# Reading a minibinder's interface with ribonuclease H

The binder covers a surface of helices and loops on ribonuclease H from Actinotignum urinale, where aromatic rings lie among polar and charged side chains. It is a 66-residue minibinder with two helices.

Target sequence: MAQKDDTPFGFQPTLDIFSQDTPQVPQSSQHDIFSTTAAASTPQNFSQYEQNTQPAHAHASPINATTGQLAHSIGGAFTGYDIVVATDGACKGNPGPGGWAWVNQLTGEYASGGSKYTTNNIMELTALINALETLDKRGRMLIRADSQYVINIVTKWARGWKAKGWKTASKKPVANKELVERLMAAYDARTGVTEFEWVRGHSGDAGNEFVDKQAVRESNKF

Starting binder: QESPSLEEQAIIDKFFNIFEEVFYEMEEEAEKSGGKKFTDKDFDKAFEFFEKFVDRYLKELEKKKQ

In silico complex, binder last:
Amino acid sequence: MAQKDDTPFGFQPTLDIFSQDTPQVPQSSQHDIFSTTAAASTPQNFSQYEQNTQPAHAHASPINATTGQLAHSIGGAFTGYDIVVATDGACKGNPGPGGWAWVNQLTGEYASGGSKYTTNNIMELTALINALETLDKRGRMLIRADSQYVINIVTKWARGWKAKGWKTASKKPVANKELVERLMAAYDARTGVTEFEWVRGHSGDAGNEFVDKQAVRESNKF
Amino acid sequence: QESPSLEEQAIIDKFFNIFEEVFYEMEEEAEKSGGKKFTDKDFDKAFEFFEKFVDRYLKELEKKKQ
Repeated sequence: MAQKDDTPFGFQPTLDIFSQDTPQVPQSSQHDIFSTTAAASTPQNFSQYEQNTQPAHAHASPINATTGQLAHSIGGAFTGYDIVVATDGACKGNPGPGGWAWVNQLTGEYASGGSKYTTNNIMELTALINALETLDKRGRMLIRADSQYVINIVTKWARGWKAKGWKTASKKPVANKELVERLMAAYDARTGVTEFEWVRGHSGDAGNEFVDKQAVRESNKF
Repeated sequence: QESPSLEEQAIIDKFFNIFEEVFYEMEEEAEKSGGKKFTDKDFDKAFEFFEKFVDRYLKELEKKKQ
């Protein structure tokens, strides 16, 4: 018998489905978010990166498990977490103009930014980096994303790459190394329990729809 | 060796999307066939093969550039 529950496809802990509309944040809610976005969008030489905005990579099956067992039947969505953050990246082309966004679904705090020339995976990484560098390091956090790339990096691939000197199996430089290092530094700086939940894009998830719209709006500024 | 260019990263992004989709399909097929789930080692082996494939593709693409 093996311990199998720590596999990447086990990222779907719970969802609160009875308040999944996003009425909690009346609008862009926080002017601080734009200030943070500006600081983050001067992204310390992230340079212009480019994207793939096609979240159709989402695996349909894991989310369609019976949601009646979401455990969070209480009016407080996502019971047991202090922070519930959705992240997303978008890009109009490949490479091309892109945007990123995150939102704390419990408070309505959010941030977004963009780049004239980037990739979707750079924007996905940037969204999570900005969220982790901005939000409280202590609270129990649930990260909700439609990017398996980002989830696999944090949960598996970054450690393997680091152990191999940031080289692929063919000894070529790993893509996005500096962003991955920054992501892992921000993740490792958290003292609170930090968990991931994959959500299928374009499937009615309120947090995911909100950040998708913000990321697309940012990409459209270029 | 330099890090991949943004153009190469965009190509790599596409291959990551394909890898994730194919691995998911393989997991579903394995469950249907015998009920066994893929282990972390199975995923790691698939990922190593994937990295070799992508690096080979990029090398061939670079040979075509003038």

The structures and binding effects described here, however plausible, are computed and not measured. Each candidate makes several substitutions in the binder and is compared with the running best, initially the starting design.

## Ile6, Phe35 and Ala42

Would isoleucine in place of Leu6, phenylalanine in place of Gly35 and alanine in place of Asp42 leave binding unaffected? Yes, predicted binding is essentially unchanged, so the starting design stays.

Ile6, in the first helix, keeps leucine's packing on the target's Tyr117 and adds Thr118, suggesting that either branched hydrocarbon fits. Positions 35 and 42 make no steady contact before or after. The pose shifts, bringing the binder's Tyr24 against the target's Arg200.

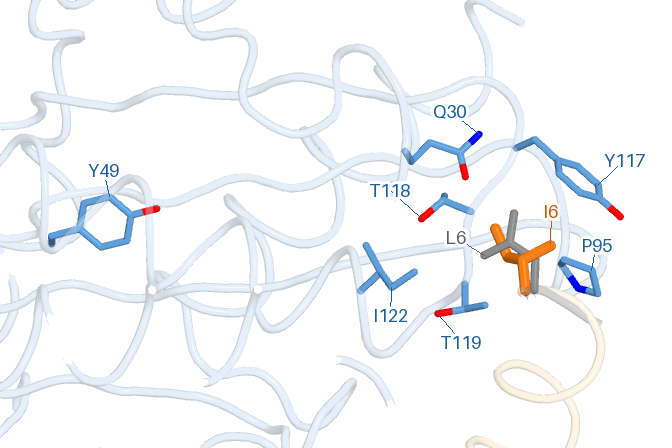
Isoleucine in place of Leu6 near the target's Tyr117 and Thr118, with the old side chain gray, the new orange and target residues blue. Dashes in these pictures mark polar contacts in a single prediction; a bond that most other predictions lack is treated as absent in the text.

## Val4, Gln20 and Ser51

Is a candidate with valine in place of Pro4, glutamine in place of Glu20 and serine in place of Glu51 likely to gain or lose affinity? It is predicted to lose a great deal.

No reliable pose emerges. Originally, Pro4 rests on the target's Ala175, Glu20 meets its Gln148 and Tyr149, and Glu51 hydrogen-bonds to its Trp161 and the Ala169 backbone. Serine may be too short to bridge those last two.

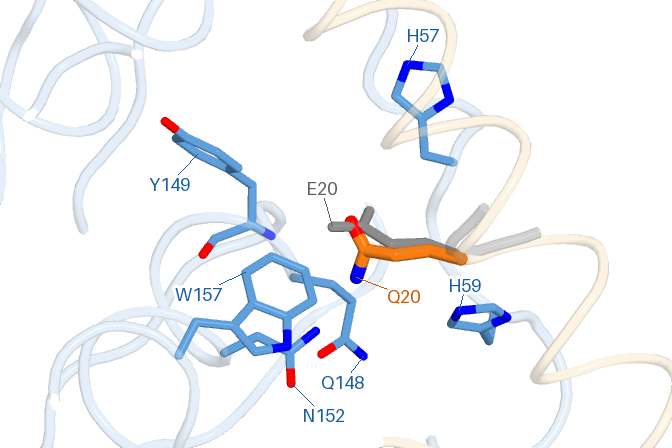
Glutamine in place of Glu20, on the earlier pose, near the target's Gln148 and Tyr149.

## Thr1, Val16 and Leu47

Are threonine in place of Gln1, valine in place of Phe16 and leucine in place of Phe47 positive, negative or null for affinity? Strongly negative, the prediction says.

The complex cannot be modelled with confidence. In the running best, Gln1 touches the target's Pro173, while Phe16 packs on its Tyr149 and Trp157, and Phe47 on its Trp157 and Trp161. Smaller aliphatic groups probably cover these broad rings poorly.

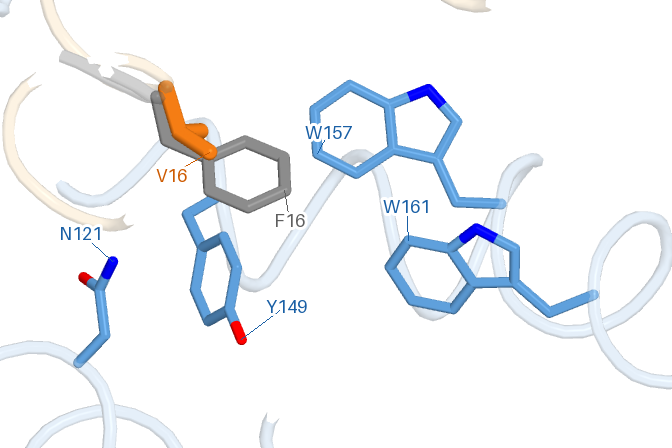
Valine in place of Phe16, on the earlier pose, near the target's Tyr149 and Trp157.

## Leu16, Tyr38 and Tyr47

With leucine in place of Phe16 and tyrosine in place of both Phe38 and Phe47, does the binder hold more tightly? No, far less tightly, by prediction.

Its placement is again uncertain. Phe38, in the connecting loop, has no steady target contact to lose. Leucine removes the ring at 16, and tyrosine brings a hydroxyl toward the target's tryptophans; either could be costly.

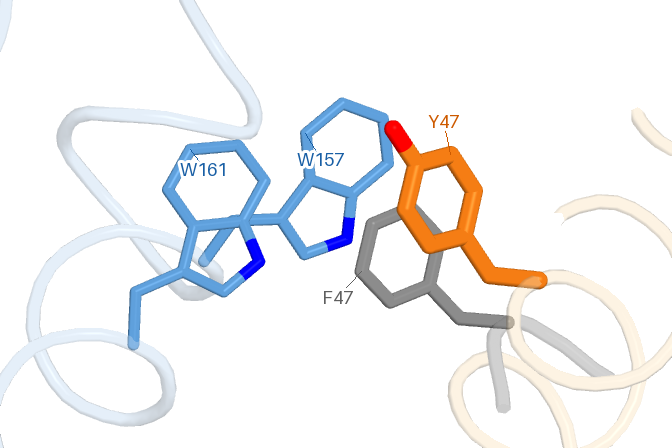
Tyrosine in place of Phe47, on the earlier pose, near the target's Trp157 and Trp161.

## Arg4, Arg7 and His20

Is it true that arginine in place of both Pro4 and Glu7, with histidine in place of Glu20, leaves binding unaffected? Yes, computed binding is about level, and the running best stays.

In a shifted pose, Arg4 keeps the target's Ala175 and hydrogen-bonds to its Pro173 backbone. Position 7 still only grazes the target's Pro95. His20 trades a bond to the target's Tyr149 backbone for one to Asn152, and packs on Gln148, Tyr149 and Trp157. These new contacts bring no net predicted gain.

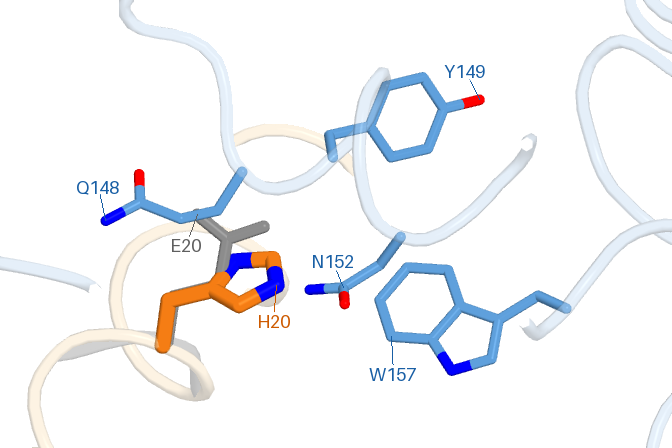
Histidine in place of Glu20, with the old binder on the new pose, near the target's Tyr149 and Asn152.

## Glu24, Asp47 and Arg52

Should glutamate in place of Tyr24, aspartate in place of Phe47 and arginine in place of Lys52 gain or lose affinity? A large loss is expected.

The candidate finds no dependable pose. In the running best, Tyr24 has no steady contact and Lys52 leans on the target's Ala169. The likeliest problem is aspartate, a short, charged replacement for a ring that packs on tryptophans.

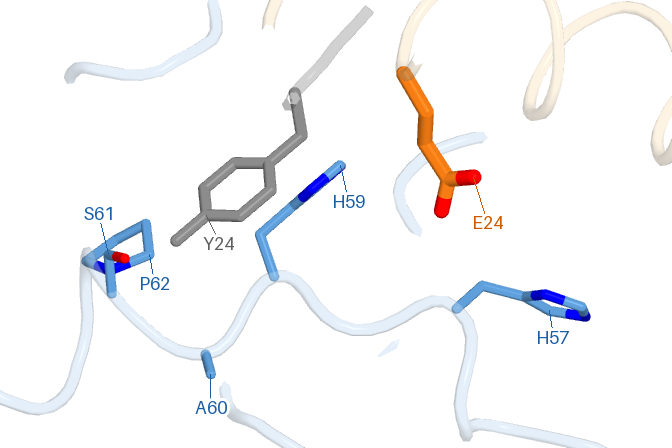
Glutamate in place of Tyr24, on the earlier pose, near the target's His57 and His59.

## Ser17, Met47 and Asp52

How do serine in place of Asn17, methionine in place of Phe47 and aspartate in place of Lys52 rate for affinity? Very negative, as computed.

No trustworthy complex results. Asn17 has no steady contact to give up. Methionine is hydrophobic but lacks a flat face for the target's tryptophans, and aspartate reverses the charge beside its Ala169, so either may contribute.

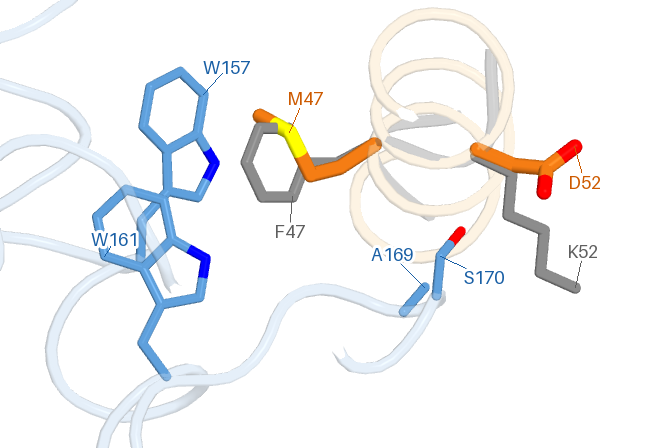
Methionine in place of Phe47 and aspartate in place of Lys52, on the earlier pose, near the target's Trp157, Trp161 and Ala169.

## Phe2, His20 and Tyr37

Do phenylalanine in place of Glu2, histidine in place of Glu20 and tyrosine in place of Lys37 tighten binding? No, they are predicted to loosen it.

Position 2 still just brushes the target's Pro173, and 37 stays out of contact. His20 again bonds to the target's Asn152 but misses Tyr149, and the shifted pose loses the salt bridge from the binder's Asp40 to the target's Lys156. Since His20 also appears in a neutral candidate, it is unlikely to be the whole explanation.

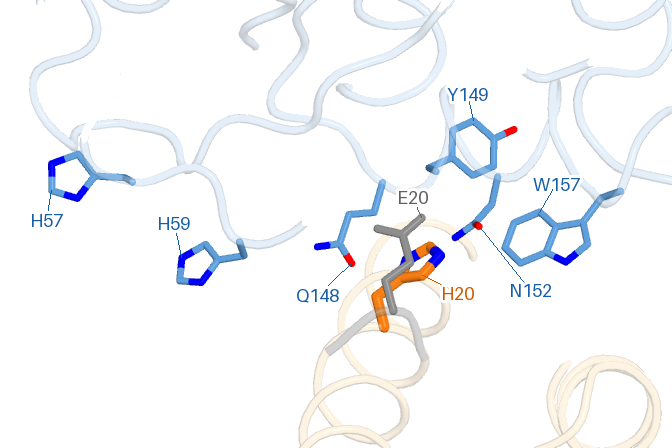
Histidine in place of Glu20, near the target's Gln148, Asn152 and Trp157.

## Arg14, Asp21 and Met51

Would arginine in place of Lys14, aspartate in place of Glu21 and methionine in place of Glu51 leave binding as it is? No, modelled binding drops sharply.

The pose becomes unreliable. The first two substitutions preserve charge at positions with little or no contact. Suspicion falls on methionine, which has no carboxylate to accept hydrogen bonds from the target's Trp161 and Ala169 backbone.

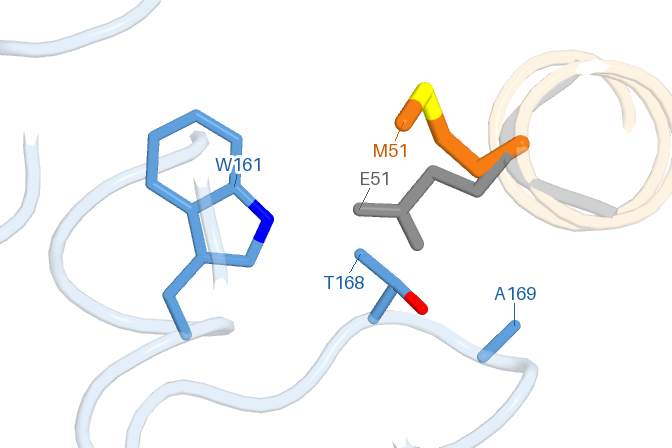
Methionine in place of Glu51, on the earlier pose, near the target's Trp161, Thr168 and Ala169.

## Leu16, His24 and Gln48

Is affinity likely to rise or fall with leucine in place of Phe16, histidine in place of Tyr24 and glutamine in place of Glu48? It is predicted to fall steeply.

No convincing pose is found. In the running best, Tyr24 lacks a steady partner and Glu48 only skims the target's Ala169. With Phe47 intact this time, the case for needing Phe16 grows stronger.

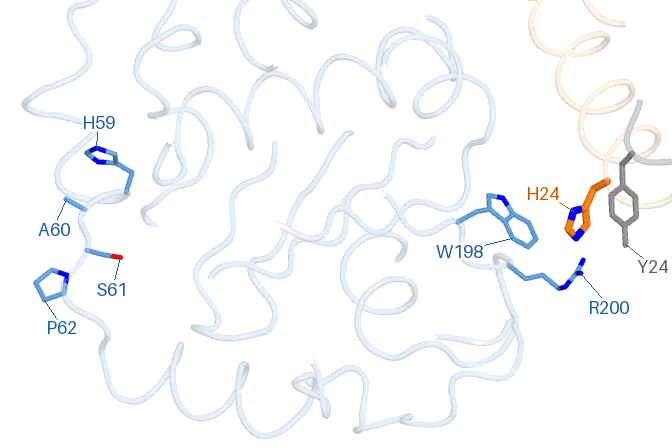
Histidine in place of Tyr24, near the target's Trp198 and Arg200.

## Phe1, His16 and Val47

Are phenylalanine in place of Gln1, histidine in place of Phe16 and valine in place of Phe47 positive, negative or null? Heavily negative for predicted affinity.

The binder adopts a different pose, with Phe1 scarcely reaching the target's Pro173. His16 keeps the target's Tyr149 and Trp157 and adds Trp161, which Val47 no longer touches. A smaller, polar ring and a short branch seem poor substitutes for the paired phenylalanines.

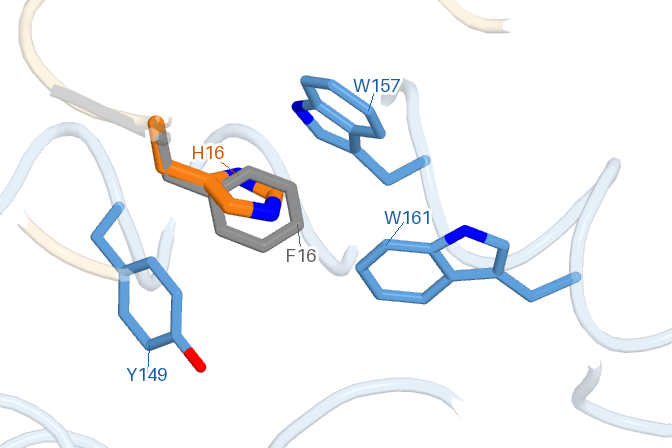
Histidine in place of Phe16, with the old binder on the new pose, near the target's Tyr149, Trp157 and Trp161.

## Ile38, Ser39 and Asp49

Does a candidate with isoleucine in place of Phe38, serine in place of Thr39 and aspartate in place of Phe49 bind more tightly? Yes, more tightly by prediction, and it becomes the running best.

None of the old residues makes steady contact. Now Asp49, in the second helix, packs on the target's Phe18 and Ser19, and Ile38 grazes its Leu15; Ser39 remains free. The pose shifts, losing the Asp40 salt bridge but setting the binder's Ile11 against the target's Thr37, and its Lys14 against the target's Ile33 and Thr36. Removing bulky rings may make room for the target's N-terminal region.

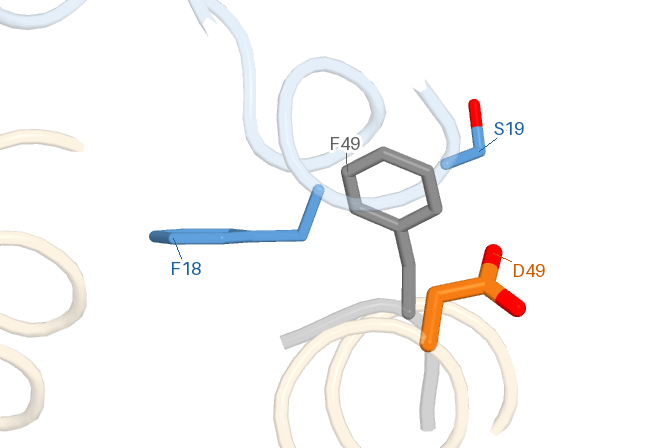
Aspartate in place of Phe49, with the old binder on the new pose, near the target's Phe18 and Ser19.

## Leu38, Phe56 and Lys61

Is binding unaffected by leucine in place of Ile38, phenylalanine in place of Arg56 and lysine in place of Leu61? No, it is expected to drop.

Arg56's hydrogen bond to the target's Gln20 backbone goes, as a phenyl ring cannot donate one. So do the light touches of position 38 on the target's Leu15 and 61 on its Thr37. The pose shifts, and the binder's Ile11 and Lys14 lose their new packing, suggesting a looser hold on the N-terminal region.

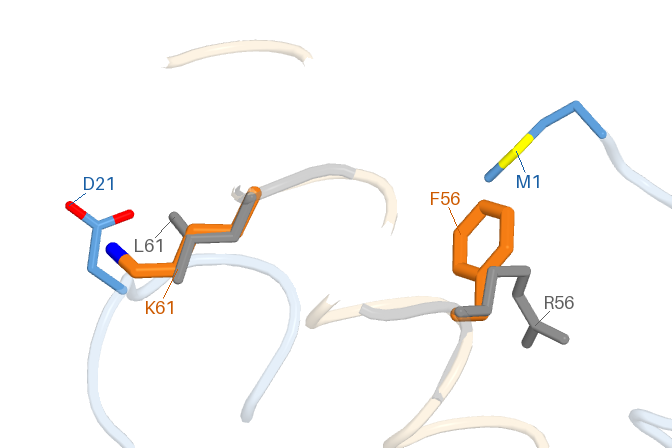
Phenylalanine in place of Arg56 and lysine in place of Leu61, with the old binder on the new pose, near the target's Met1 and Asp21.

## Tyr4, Phe20 and Asn24

Will tyrosine in place of Pro4, phenylalanine in place of Glu20 and asparagine in place of Tyr24 gain or lose affinity? A gain is predicted, and all three are carried forward.

Tyr4 keeps proline's packing on the target's Pro173 and Ala175 and adds a hydrogen bond to the Pro173 backbone. Glu20's contacts in the running best are with the target's Gln148, whereas Phe20 also covers Tyr149, Asn152 and Trp157, plausibly extending the aromatic cluster. Asn24 gives up packing on the target's Trp198 and hydrogen-bonds to Gln148, perhaps making up for glutamate's lost bond.

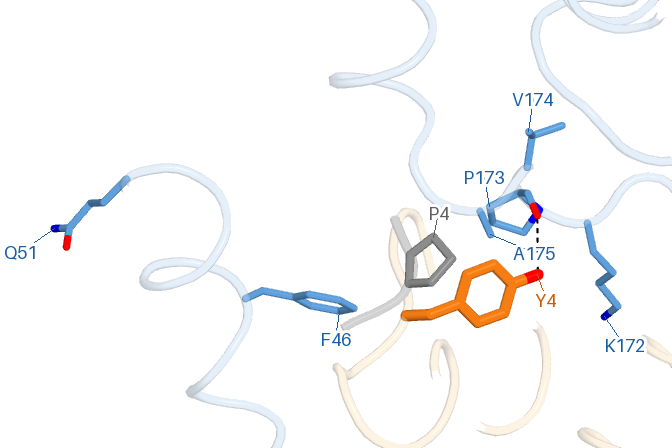
Tyrosine in place of Pro4, near the target's Pro173 and Ala175.

## Tyr15, Ser20 and Tyr51

How should tyrosine in place of Phe15, serine in place of Phe20 and tyrosine in place of Glu51 be rated? Strongly negative for computed affinity.

As the pose shifts, position 15 moves from the target's Ile33 to its Phe18, and little Ser20 loses the target's Tyr149 and Asn152. Tyr51 bonds to the target's Ala175 backbone instead of Trp161 and Ala169. Bonds from the binder's Tyr4 and Asp13 also break, and Gln1's new hold on the target's Lys167 apparently cannot compensate.

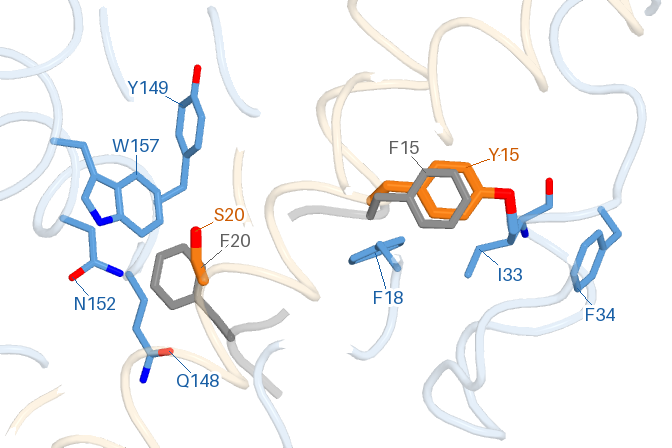
Serine in place of Phe20 and tyrosine in place of Phe15, near the target's Phe18, Ile33, Tyr149 and Trp157.

## His18, Ser49 and Gln51

With histidine in place of Ile18, serine in place of Asp49 and glutamine in place of Glu51, is binding tighter than in the running best? No, it is modelled as weaker.

Ile18 nestles among the target's Phe18, Val25, Ser29 and Ile33, while the more polar histidine meets only its Phe11. Ser49 leaves the target's Phe18 and Ser19, just grazing Ile17. Gln51 keeps the target's Thr168 but loses the hydrogen bonds, hinting that charge matters here as well as length. The shifted pose restores the Asp40 salt bridge, seemingly too little to offset this.

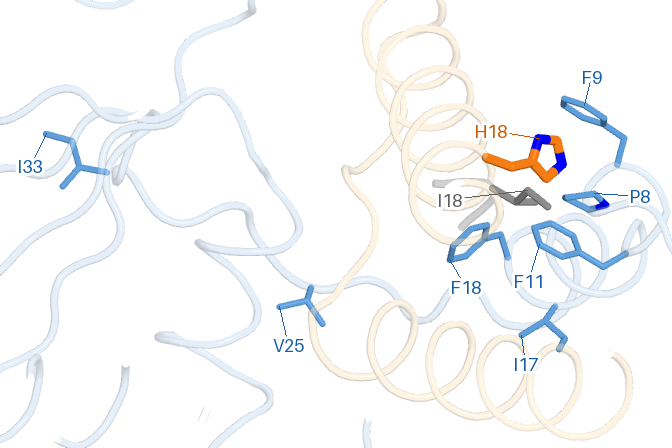
Histidine in place of Ile18, near the target's Phe11, Phe18, Val25 and Ile33.

## What the target wants from a binder

The best design carries Tyr4, Phe20, Asn24, Ile38, Ser39 and Asp49. It has a confidently modelled interface and is predicted to bind far better than the start.

Final binder: QESYSLEEQAIIDKFFNIFFEVFNEMEEEAEKSGGKKISDKDFDKAFEDFEKFVDRYLKELEKKKQ

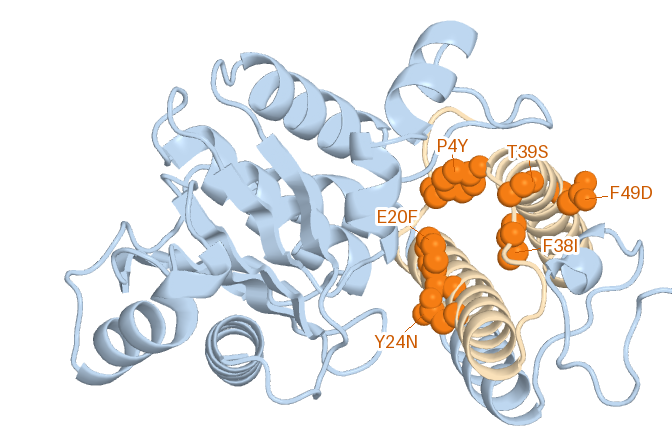
The final complex, with the target pale blue, the binder pale orange and side chains that differ from the start as orange spheres.

Because substitutions come in groups, preferences at single positions are inferences. The predictions favor phenylalanines at binder positions 16, 20 and 47, against the target's Tyr149, Trp157 and Trp161, with Glu51 bonding to Trp161 and the Ala169 backbone. Polar anchors surround this core in the final model: the binder's Tyr4, Asp13, Asn24 and Asp55 bond to the target's Pro173, Asn121, Gln148 and Thr168, respectively.

They also favor holding the target's N-terminal region, with the binder's hydrophobic Phe15 and Ile18 on its Ile33, the compact Asp49 beside its Phe18, and Arg56 donating to its Gln20 backbone. Substitutions at Phe16, Phe47 and Glu51 are the ones to avoid, since every candidate carrying one is predicted to bind less well.